# Antibody mutations against a Campylobacterota nucleotidyltransferase domain-containing protein

The target was a nucleotidyltransferase domain-containing protein from Campylobacterota: MNKSEILDYLKDIKPTLEQKGVEKLGLFGSFAKDSQNEFSDIDIAFKLKSDFLKTYDVWRYFDLTKDIKELVSSKFHKKSDIFDLDSASDLREIIFKEVIYV

The starting antibody Fv, numbered sequentially along each chain: VH: QVQLPESGPRLVKPSETLSLTCSVSGESITRRYFVWTWIRQHPGKGLEWIGNILFTGYAYYSPSLKTRLTISIDTSKNQFYLRLNSATAADTAVYYCARIDAGPYLDDDDDDDLAVWGQGTTVTVSS VL: DIVMTQSPLSLPVTPGEPASISCRSSQSLVNSNGNSVLDWYLQKPGQSPQLLIYLASNRASGVPDRFSGSGSGTYFTLKISRVEAEDVGVYYCMQTLQGPETFGQGTKVEIK

Predicted structure:
Amino acid sequence: MNKSEILDYLKDIKPTLEQKGVEKLGLFGSFAKDSQNEFSDIDIAFKLKSDFLKTYDVWRYFDLTKDIKELVSSKFHKKSDIFDLDSASDLREIIFKEVIYV
Amino acid sequence: QVQLPESGPRLVKPSETLSLTCSVSGESITRRYFVWTWIRQHPGKGLEWIGNILFTGYAYYSPSLKTRLTISIDTSKNQFYLRLNSATAADTAVYYCARIDAGPYLDDDDDDDLAVWGQGTTVTVSS
Amino acid sequence: DIVMTQSPLSLPVTPGEPASISCRSSQSLVNSNGNSVLDWYLQKPGQSPQLLIYLASNRASGVPDRFSGSGSGTYFTLKISRVEAEDVGVYYCMQTLQGPETFGQGTKVEIK
Repeated sequence: MNKSEILDYLKDIKPTLEQKGVEKLGLFGSFAKDSQNEFSDIDIAFKLKSDFLKTYDVWRYFDLTKDIKELVSSKFHKKSDIFDLDSASDLREIIFKEVIYV
Repeated sequence: QVQLPESGPRLVKPSETLSLTCSVSGESITRRYFVWTWIRQHPGKGLEWIGNILFTGYAYYSPSLKTRLTISIDTSKNQFYLRLNSATAADTAVYYCARIDAGPYLDDDDDDDLAVWGQGTTVTVSS
Repeated sequence: DIVMTQSPLSLPVTPGEPASISCRSSQSLVNSNGNSVLDWYLQKPGQSPQLLIYLASNRASGVPDRFSGSGSGTYFTLKISRVEAEDVGVYYCMQTLQGPETFGQGTKVEIK
């Protein structure tokens, strides 16, 4: 499986995730760079809509992140990791350089 | 091993801001699924949830306090904070910080270290 | 807001006897996984609260097996099969299913 297959799937699920509060959805990491091997995890980035806090609580946030992770992992039978683009992480700048949005 | 000492002024004058710090030791405040929480207890009364914050900076507040309340996080210092503006005598309480592990509730983690509370700090609002 | 109502609010006990505390929620506490998101805490005199039971029936690490939780949905029970002197304090139920998170009023357990 390659980045094109993953990006096509992300495009398919994005409308449903937008209804749940997702603004941006993208691929980063080894699959985005075409440097993946058979042990690589699928790395997914997301950003929430600016009014998320007005509409959602902490438990809805955890449910949404779990939903994204399970959708991708189930589709491709591989481990997936998620990254919130608004998180206070040192990795944020690196991920911004790699991410391919759908 | 994880400790959450609360700190800040123990005496606050009416109309001033109540400010507390929770210092997290023994683990990183950025661990996924942890909910960094403030709870208070008025003299002789039960527990009242004040609000919480995620490592992302997303904060959620008790509706009764929302207009006066700010909770913030500084991941570089491994600390999170409580600011309650326009303090009154009704804000006199023991204030606790706590870490709640949401993982087991989401079937994502079997860690036995589910809730860790600080020892509490008494804040008196008095002229 | 989910209202949590405990009964009784005061529970005088004789050591060695069983004790039971109930907690009722104003709406179901069942999450999408089928678990009831209901925790029990004990606050011993002069101490911060300590977790006893999570997800209605699971004992937290280090909690003696004389403590048990049961119930689902809107009605929950904490039982102490044989009360010991160290069990005195105020017991709280808490829901964390949705914000604002809420506590019961507390049940004061004391030796009579």

All structures and changes in binding described here were predicted, and none was measured.

## Step 1: heavy R31->Y

Heavy R31->Y sent computed binding sharply down from that of the starting design. The arginine, in CDR-H1, had no lasting contact with the target, and the variant could not be placed reliably, so contacts did not explain the loss.

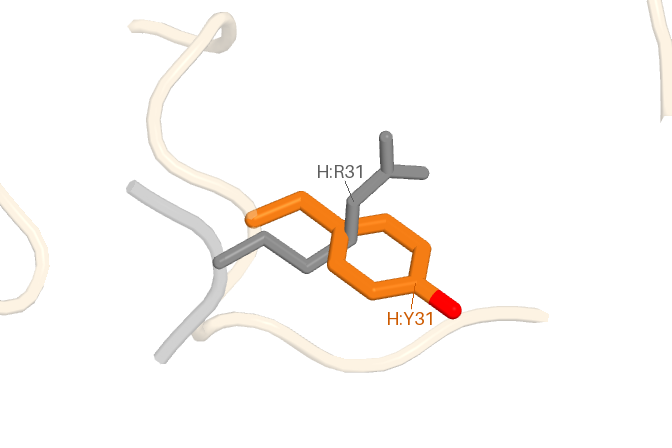
Heavy R31->Y overlaid on the earlier pose, with the old side chain gray and the new one orange; target residues, blue in close-ups, were too distant to draw. Here and below, any dashes link polar atoms that lie close in one sampled model; the text goes by what most predictions agree on, which may be fewer bonds.

## Step 2: heavy L54->M and T56->N

Together, heavy L54->M and T56->N underperformed the start in silico. In CDR-H2, the leucine had rested against target V58, Y61 and F62, and the threonine against target S87. The variant's pose was uncertain, and neither mutation could be blamed alone.

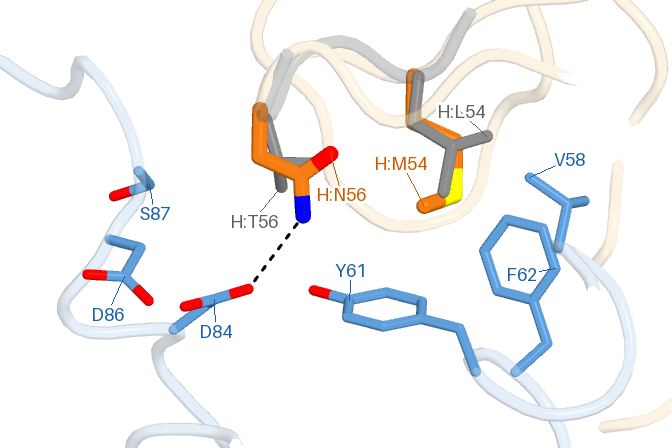
Heavy L54->M and T56->N with target V58, Y61, F62, D84, D86 and S87.

## Step 3: light Q98->W

Light Q98->W gave a poorer predicted binder and was dropped. The CDR-L3 glutamine had only grazed target D57 and R60. A bulky indole may have suited this charged edge badly, though no dependable pose supported that reading.

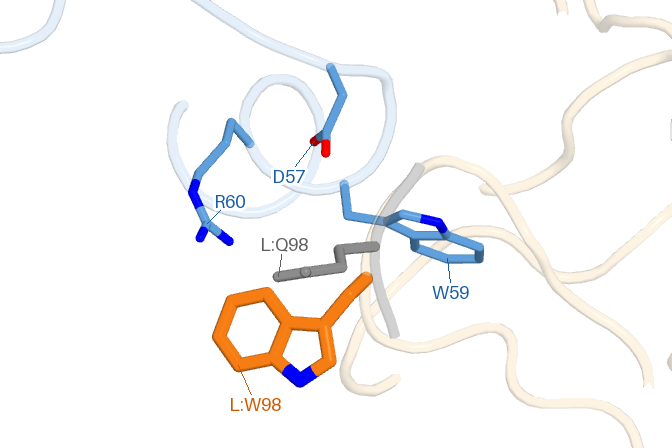
Light Q98->W overlaid on the earlier pose, near target D57, W59 and R60.

## Step 4: heavy Y58->V

Heavy Y58->V was predicted to be harmful and was not kept. The CDR-H2 tyrosine had lain against target L48, L53 and Y61. Valine was probably too short to cover this hydrophobic patch, although its placement was unresolved.

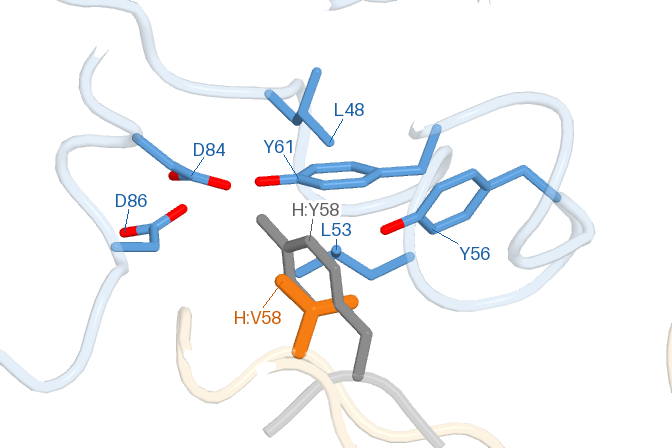
Heavy Y58->V with target L48, L53, Y61 and D86.

## Step 5: heavy Y60->H and light T96->F

With heavy Y60->H and light T96->F, computed binding went down. The CDR-H2 tyrosine had contacted target D57, and the CDR-L3 threonine target W59. One side chain shrank while the other grew, and their effects could not be separated. No reliable complex emerged.

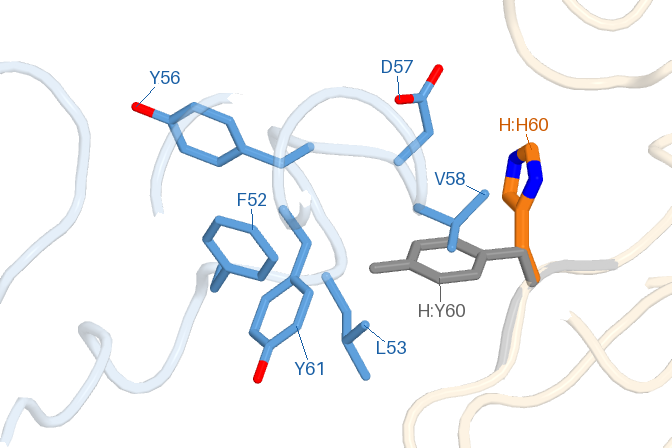
Heavy Y60->H overlaid on the earlier pose, near target Y56, D57 and V58.

## Step 6: heavy F55->Y and D107->I

Heavy F55->Y with D107->I underperformed in silico, leaving the start as the best design so far. The CDR-H2 phenylalanine had leaned on target S87, while the CDR-H3 aspartate had brushed target K66. The added hydroxyl or the lost negative charge might have mattered, but the pose was unsettled.

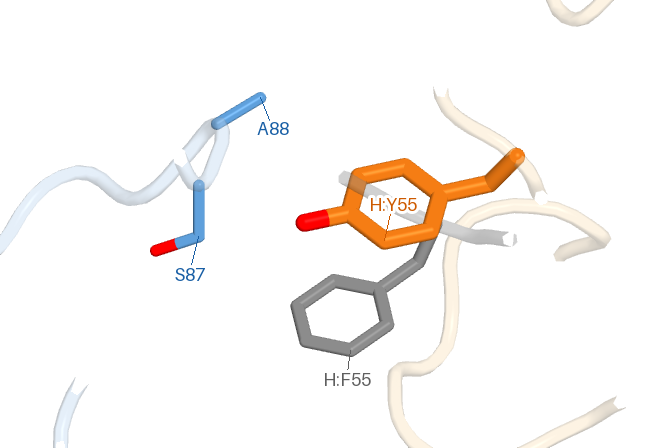
Heavy F55->Y with target S87 and A88.

## Step 7: light S32->R

Light S32->R improved the modelled interface and gave a new best design so far. The CDR-L1 serine had made no consistent contact. Arginine formed salt bridges with target D63 and D67, lying against D63 and hydrogen bonding to its backbone. Its length and positive charge appeared to suit this acidic stretch of helix. Heavy T56 also gained contact with target D84.

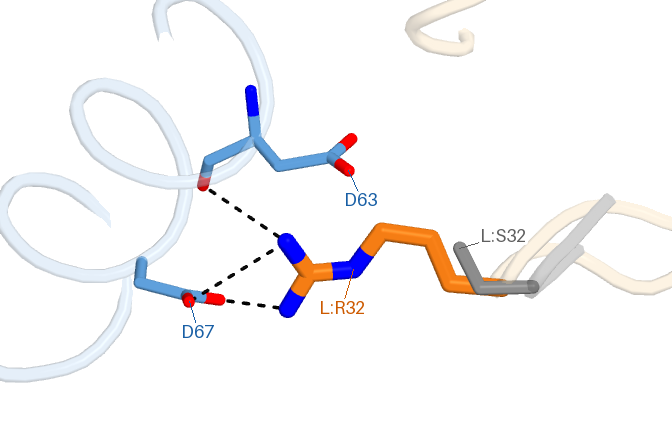
Light S32->R with target D63 and D67.

## Step 8: heavy L54->F

Heavy L54->F, added to the step 7 design, made a much poorer predicted binder and was discarded. Leucine had fitted against target V58, Y61 and F62, whereas the variant had no trustworthy pose. A larger, rigid ring may have crowded this site despite being hydrophobic.

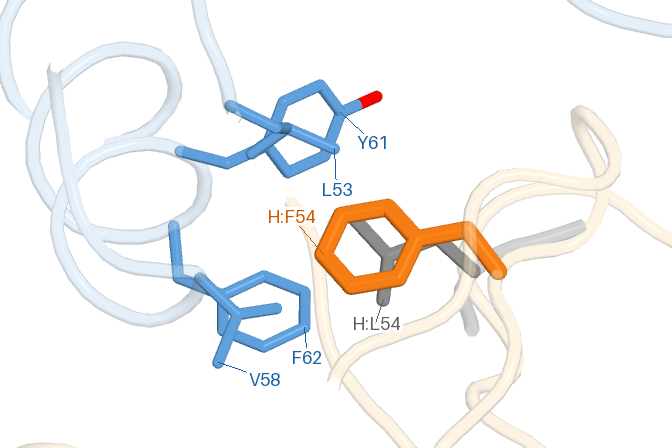
Heavy L54->F with target L53, V58, Y61 and F62.

## Step 9: heavy F55->H

Heavy F55->H outperformed the step 7 design in silico and was carried forward. Histidine kept phenylalanine's contact with target S87. Elsewhere, heavy T56 reached target D86, heavy Y60 reached target Y56, and light R32 added a salt bridge to target E70. The smaller, polar ring may have let CDR-H2 settle closer to the target loop.

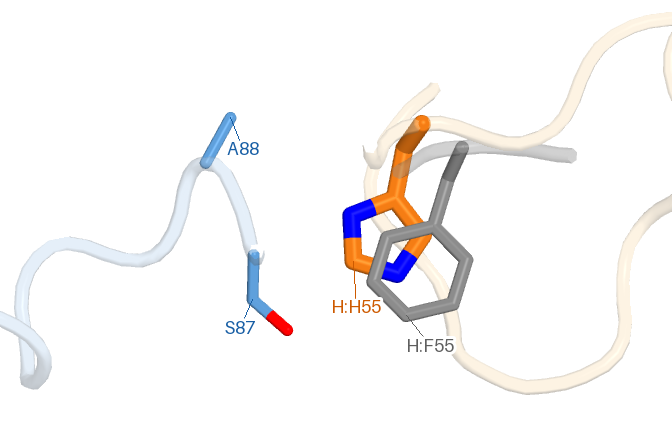
Heavy F55->H with target S87 and A88.

## Step 10: light G99->Q

Light G99->Q made the modelled interface deteriorate greatly, so the step 9 design stayed. The CDR-L3 glycine had skimmed target D57 and W59. Glutamine lay against target D57 and V58, with a backbone hydrogen bond to D57.

The heavy chain gained contacts with target V58 and K66, and heavy R32 no longer approached the like-charged target K69. However, light R32 lost its salt bridges to target D63 and E70. The added side chain may have shifted the antibody at a cost that outweighed the gains.

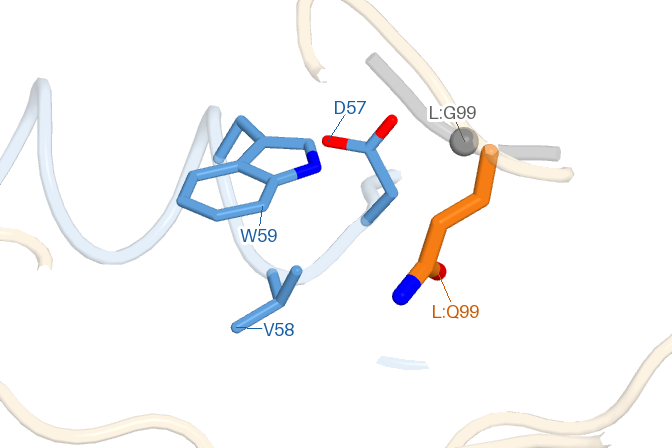
Light G99->Q with target D57, V58 and W59.

## Step 11: light E101->D

Light E101->D was predicted to be very harmful and was set aside. The CDR-L3 glutamate had hydrogen bonded to target W59. Aspartate offered the same charge with less reach, but without a credible pose the cause remained unclear.

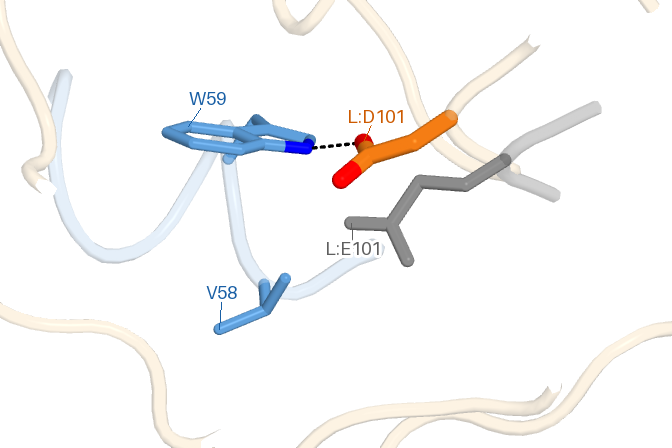
Light E101->D with target V58 and W59.

## Step 12: heavy R32->Q

Heavy R32->Q raised computed binding over the step 9 design and was retained. This CDR-H1 arginine had originally hydrogen bonded to the backbone of target I82, but in the best design so far it sat near target K69. Neutral glutamine, which only brushed I82, plausibly relieved repulsion between the positive charges. Light T96 meanwhile loosened its contact with target W59.

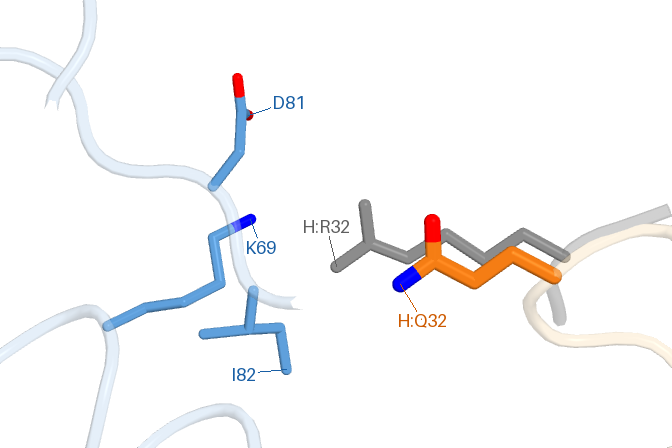
Heavy R32->Q with target K69, D81 and I82.

## Step 13: light T96->V

Light T96->V was predicted to be harmless but no real help, and the step 12 design remained. Valine sat against target W59, which the similarly sized threonine had only grazed. The closer nonpolar contact brought no evident benefit.

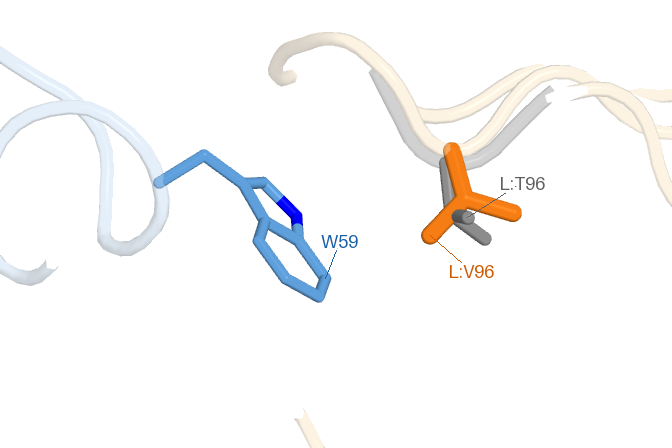
Light T96->V with target W59.

## Step 14: light N33->Y and E101->D

Combining light N33->Y and E101->D produced a better predicted binder, and both were kept. In CDR-L1, asparagine had hydrogen bonded to target K66. Tyrosine instead lay along K66 and hydrogen bonded to target D63. Aspartate preserved glutamate's hydrogen bond to target W59, though not its packing.

Heavy Y105, in CDR-H3, gained hydrogen bonds to target R60 and D63. Heavy A102 lost contact with target W59, and light R32 lost its bridge to target E70. Since E101->D alone had been harmful in silico, tyrosine was the likelier contributor, but it was never tested alone and the background now also included heavy R32->Q.

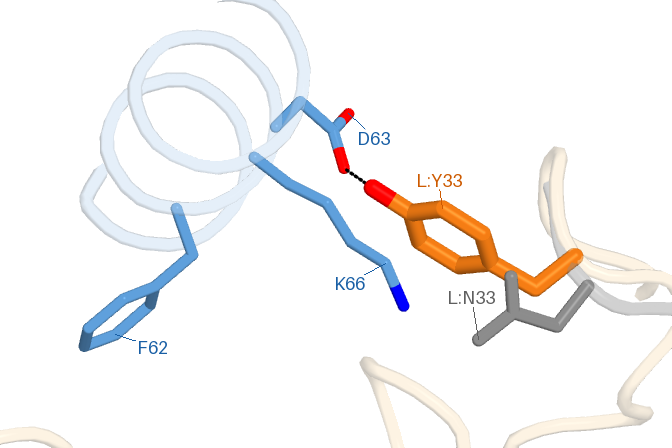
Light N33->Y with target F62, D63 and K66.

## Step 15: heavy Y60->R and Y105->I

Heavy Y60->R with Y105->I greatly underperformed the step 14 design in silico and was rejected. Heavy Y60 had rested on target Y56 and D57. Heavy Y105 had contacted target W59 and hydrogen bonded to R60 and D63, bonds that an isoleucine side chain could not make. Either mutation might have been responsible, and the variant's placement was uncertain.

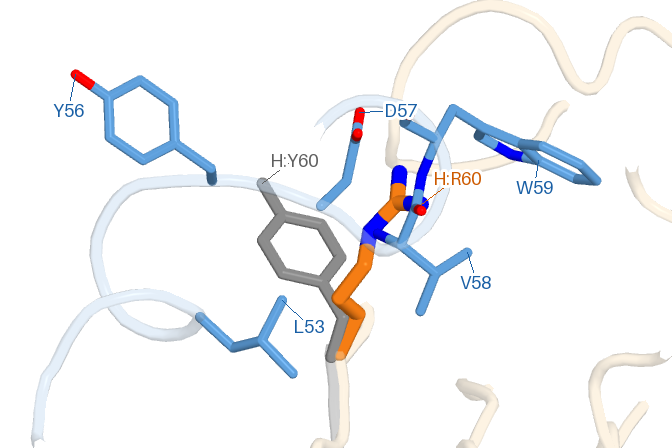
Heavy Y60->R overlaid on the earlier pose, near target Y56, D57 and V58.

## Step 16: light R32->G

After light R32->G, computed binding fell steeply, so arginine stayed. Glycine made no stable contact, giving up the salt bridges to target D63 and D67. Light Y33 also lost its hydrogen bond to D63, although heavy A102 regained target W59. This supported the inference that charge pairing mattered here.

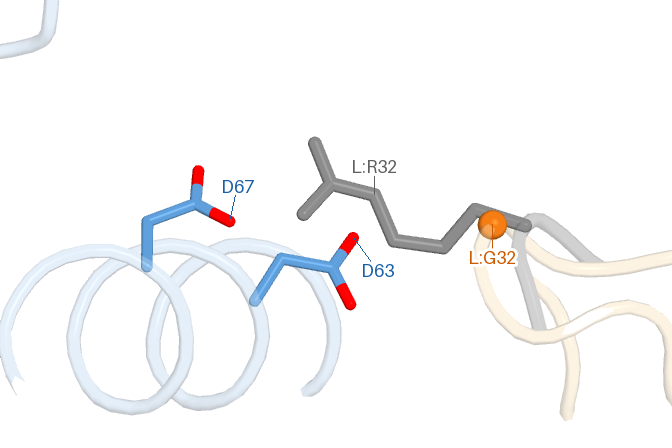
Light R32->G with target D63 and D67.

## The final design

The step 14 design was the best overall and a far better predicted binder than the start. It carried heavy R32->Q and F55->H with light S32->R, N33->Y and E101->D, and its interface was modelled with confidence.

Final sequence: VH: QVQLPESGPRLVKPSETLSLTCSVSGESITRQYFVWTWIRQHPGKGLEWIGNILHTGYAYYSPSLKTRLTISIDTSKNQFYLRLNSATAADTAVYYCARIDAGPYLDDDDDDDLAVWGQGTTVTVSS VL: DIVMTQSPLSLPVTPGEPASISCRSSQSLVNRYGNSVLDWYLQKPGQSPQLLIYLASNRASGVPDRFSGSGSGTYFTLKISRVEAEDVGVYYCMQTLQGPDTFGQGTKVEIK

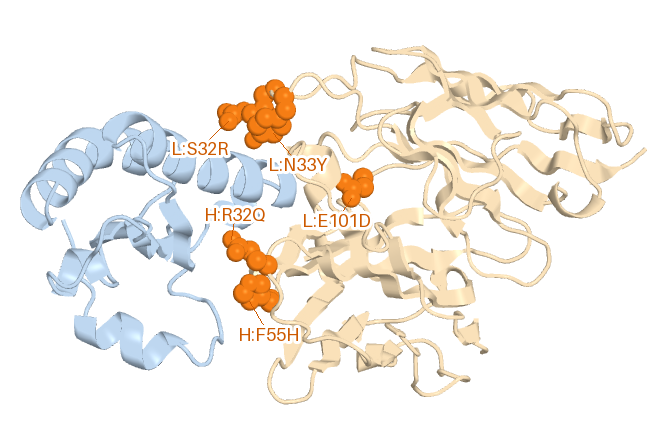
The final complex, with the target pale blue, the antibody pale orange and the mutated side chains as orange spheres.

## What this target wanted from a binder

The predictions favored hydrophobic cover for the target's helical V58, W59, Y61 and F62, supplied by heavy Y33, V35, L54, A102 and L106. Leucine suited heavy 54, and tyrosine at heavy 58 spanned target L48, L53 and Y61 while hydrogen bonding to D86. Threonine or valine served at light 96, beside target W59.

Around that core, they favored arginine at light 32 for target D63 and D67, neutral glutamine at heavy 32, and histidine at heavy 55 by target S87. The best model also had tyrosines at light 33 and heavy 105 bonding to target D63, a tyrosine at heavy 60 against target Y56 and D57, and a carboxylate at light 101 bonding to target W59.

The predictions disfavored added bulk at heavy 54 and light 98 or 99, shortening heavy Y58 or light R32, and, for unexplained reasons, tyrosine at heavy 31. Aspartate at light 101 fared well only in the design that also carried light Y33 and heavy Q32. Extra contacts alone did not ensure better computed binding.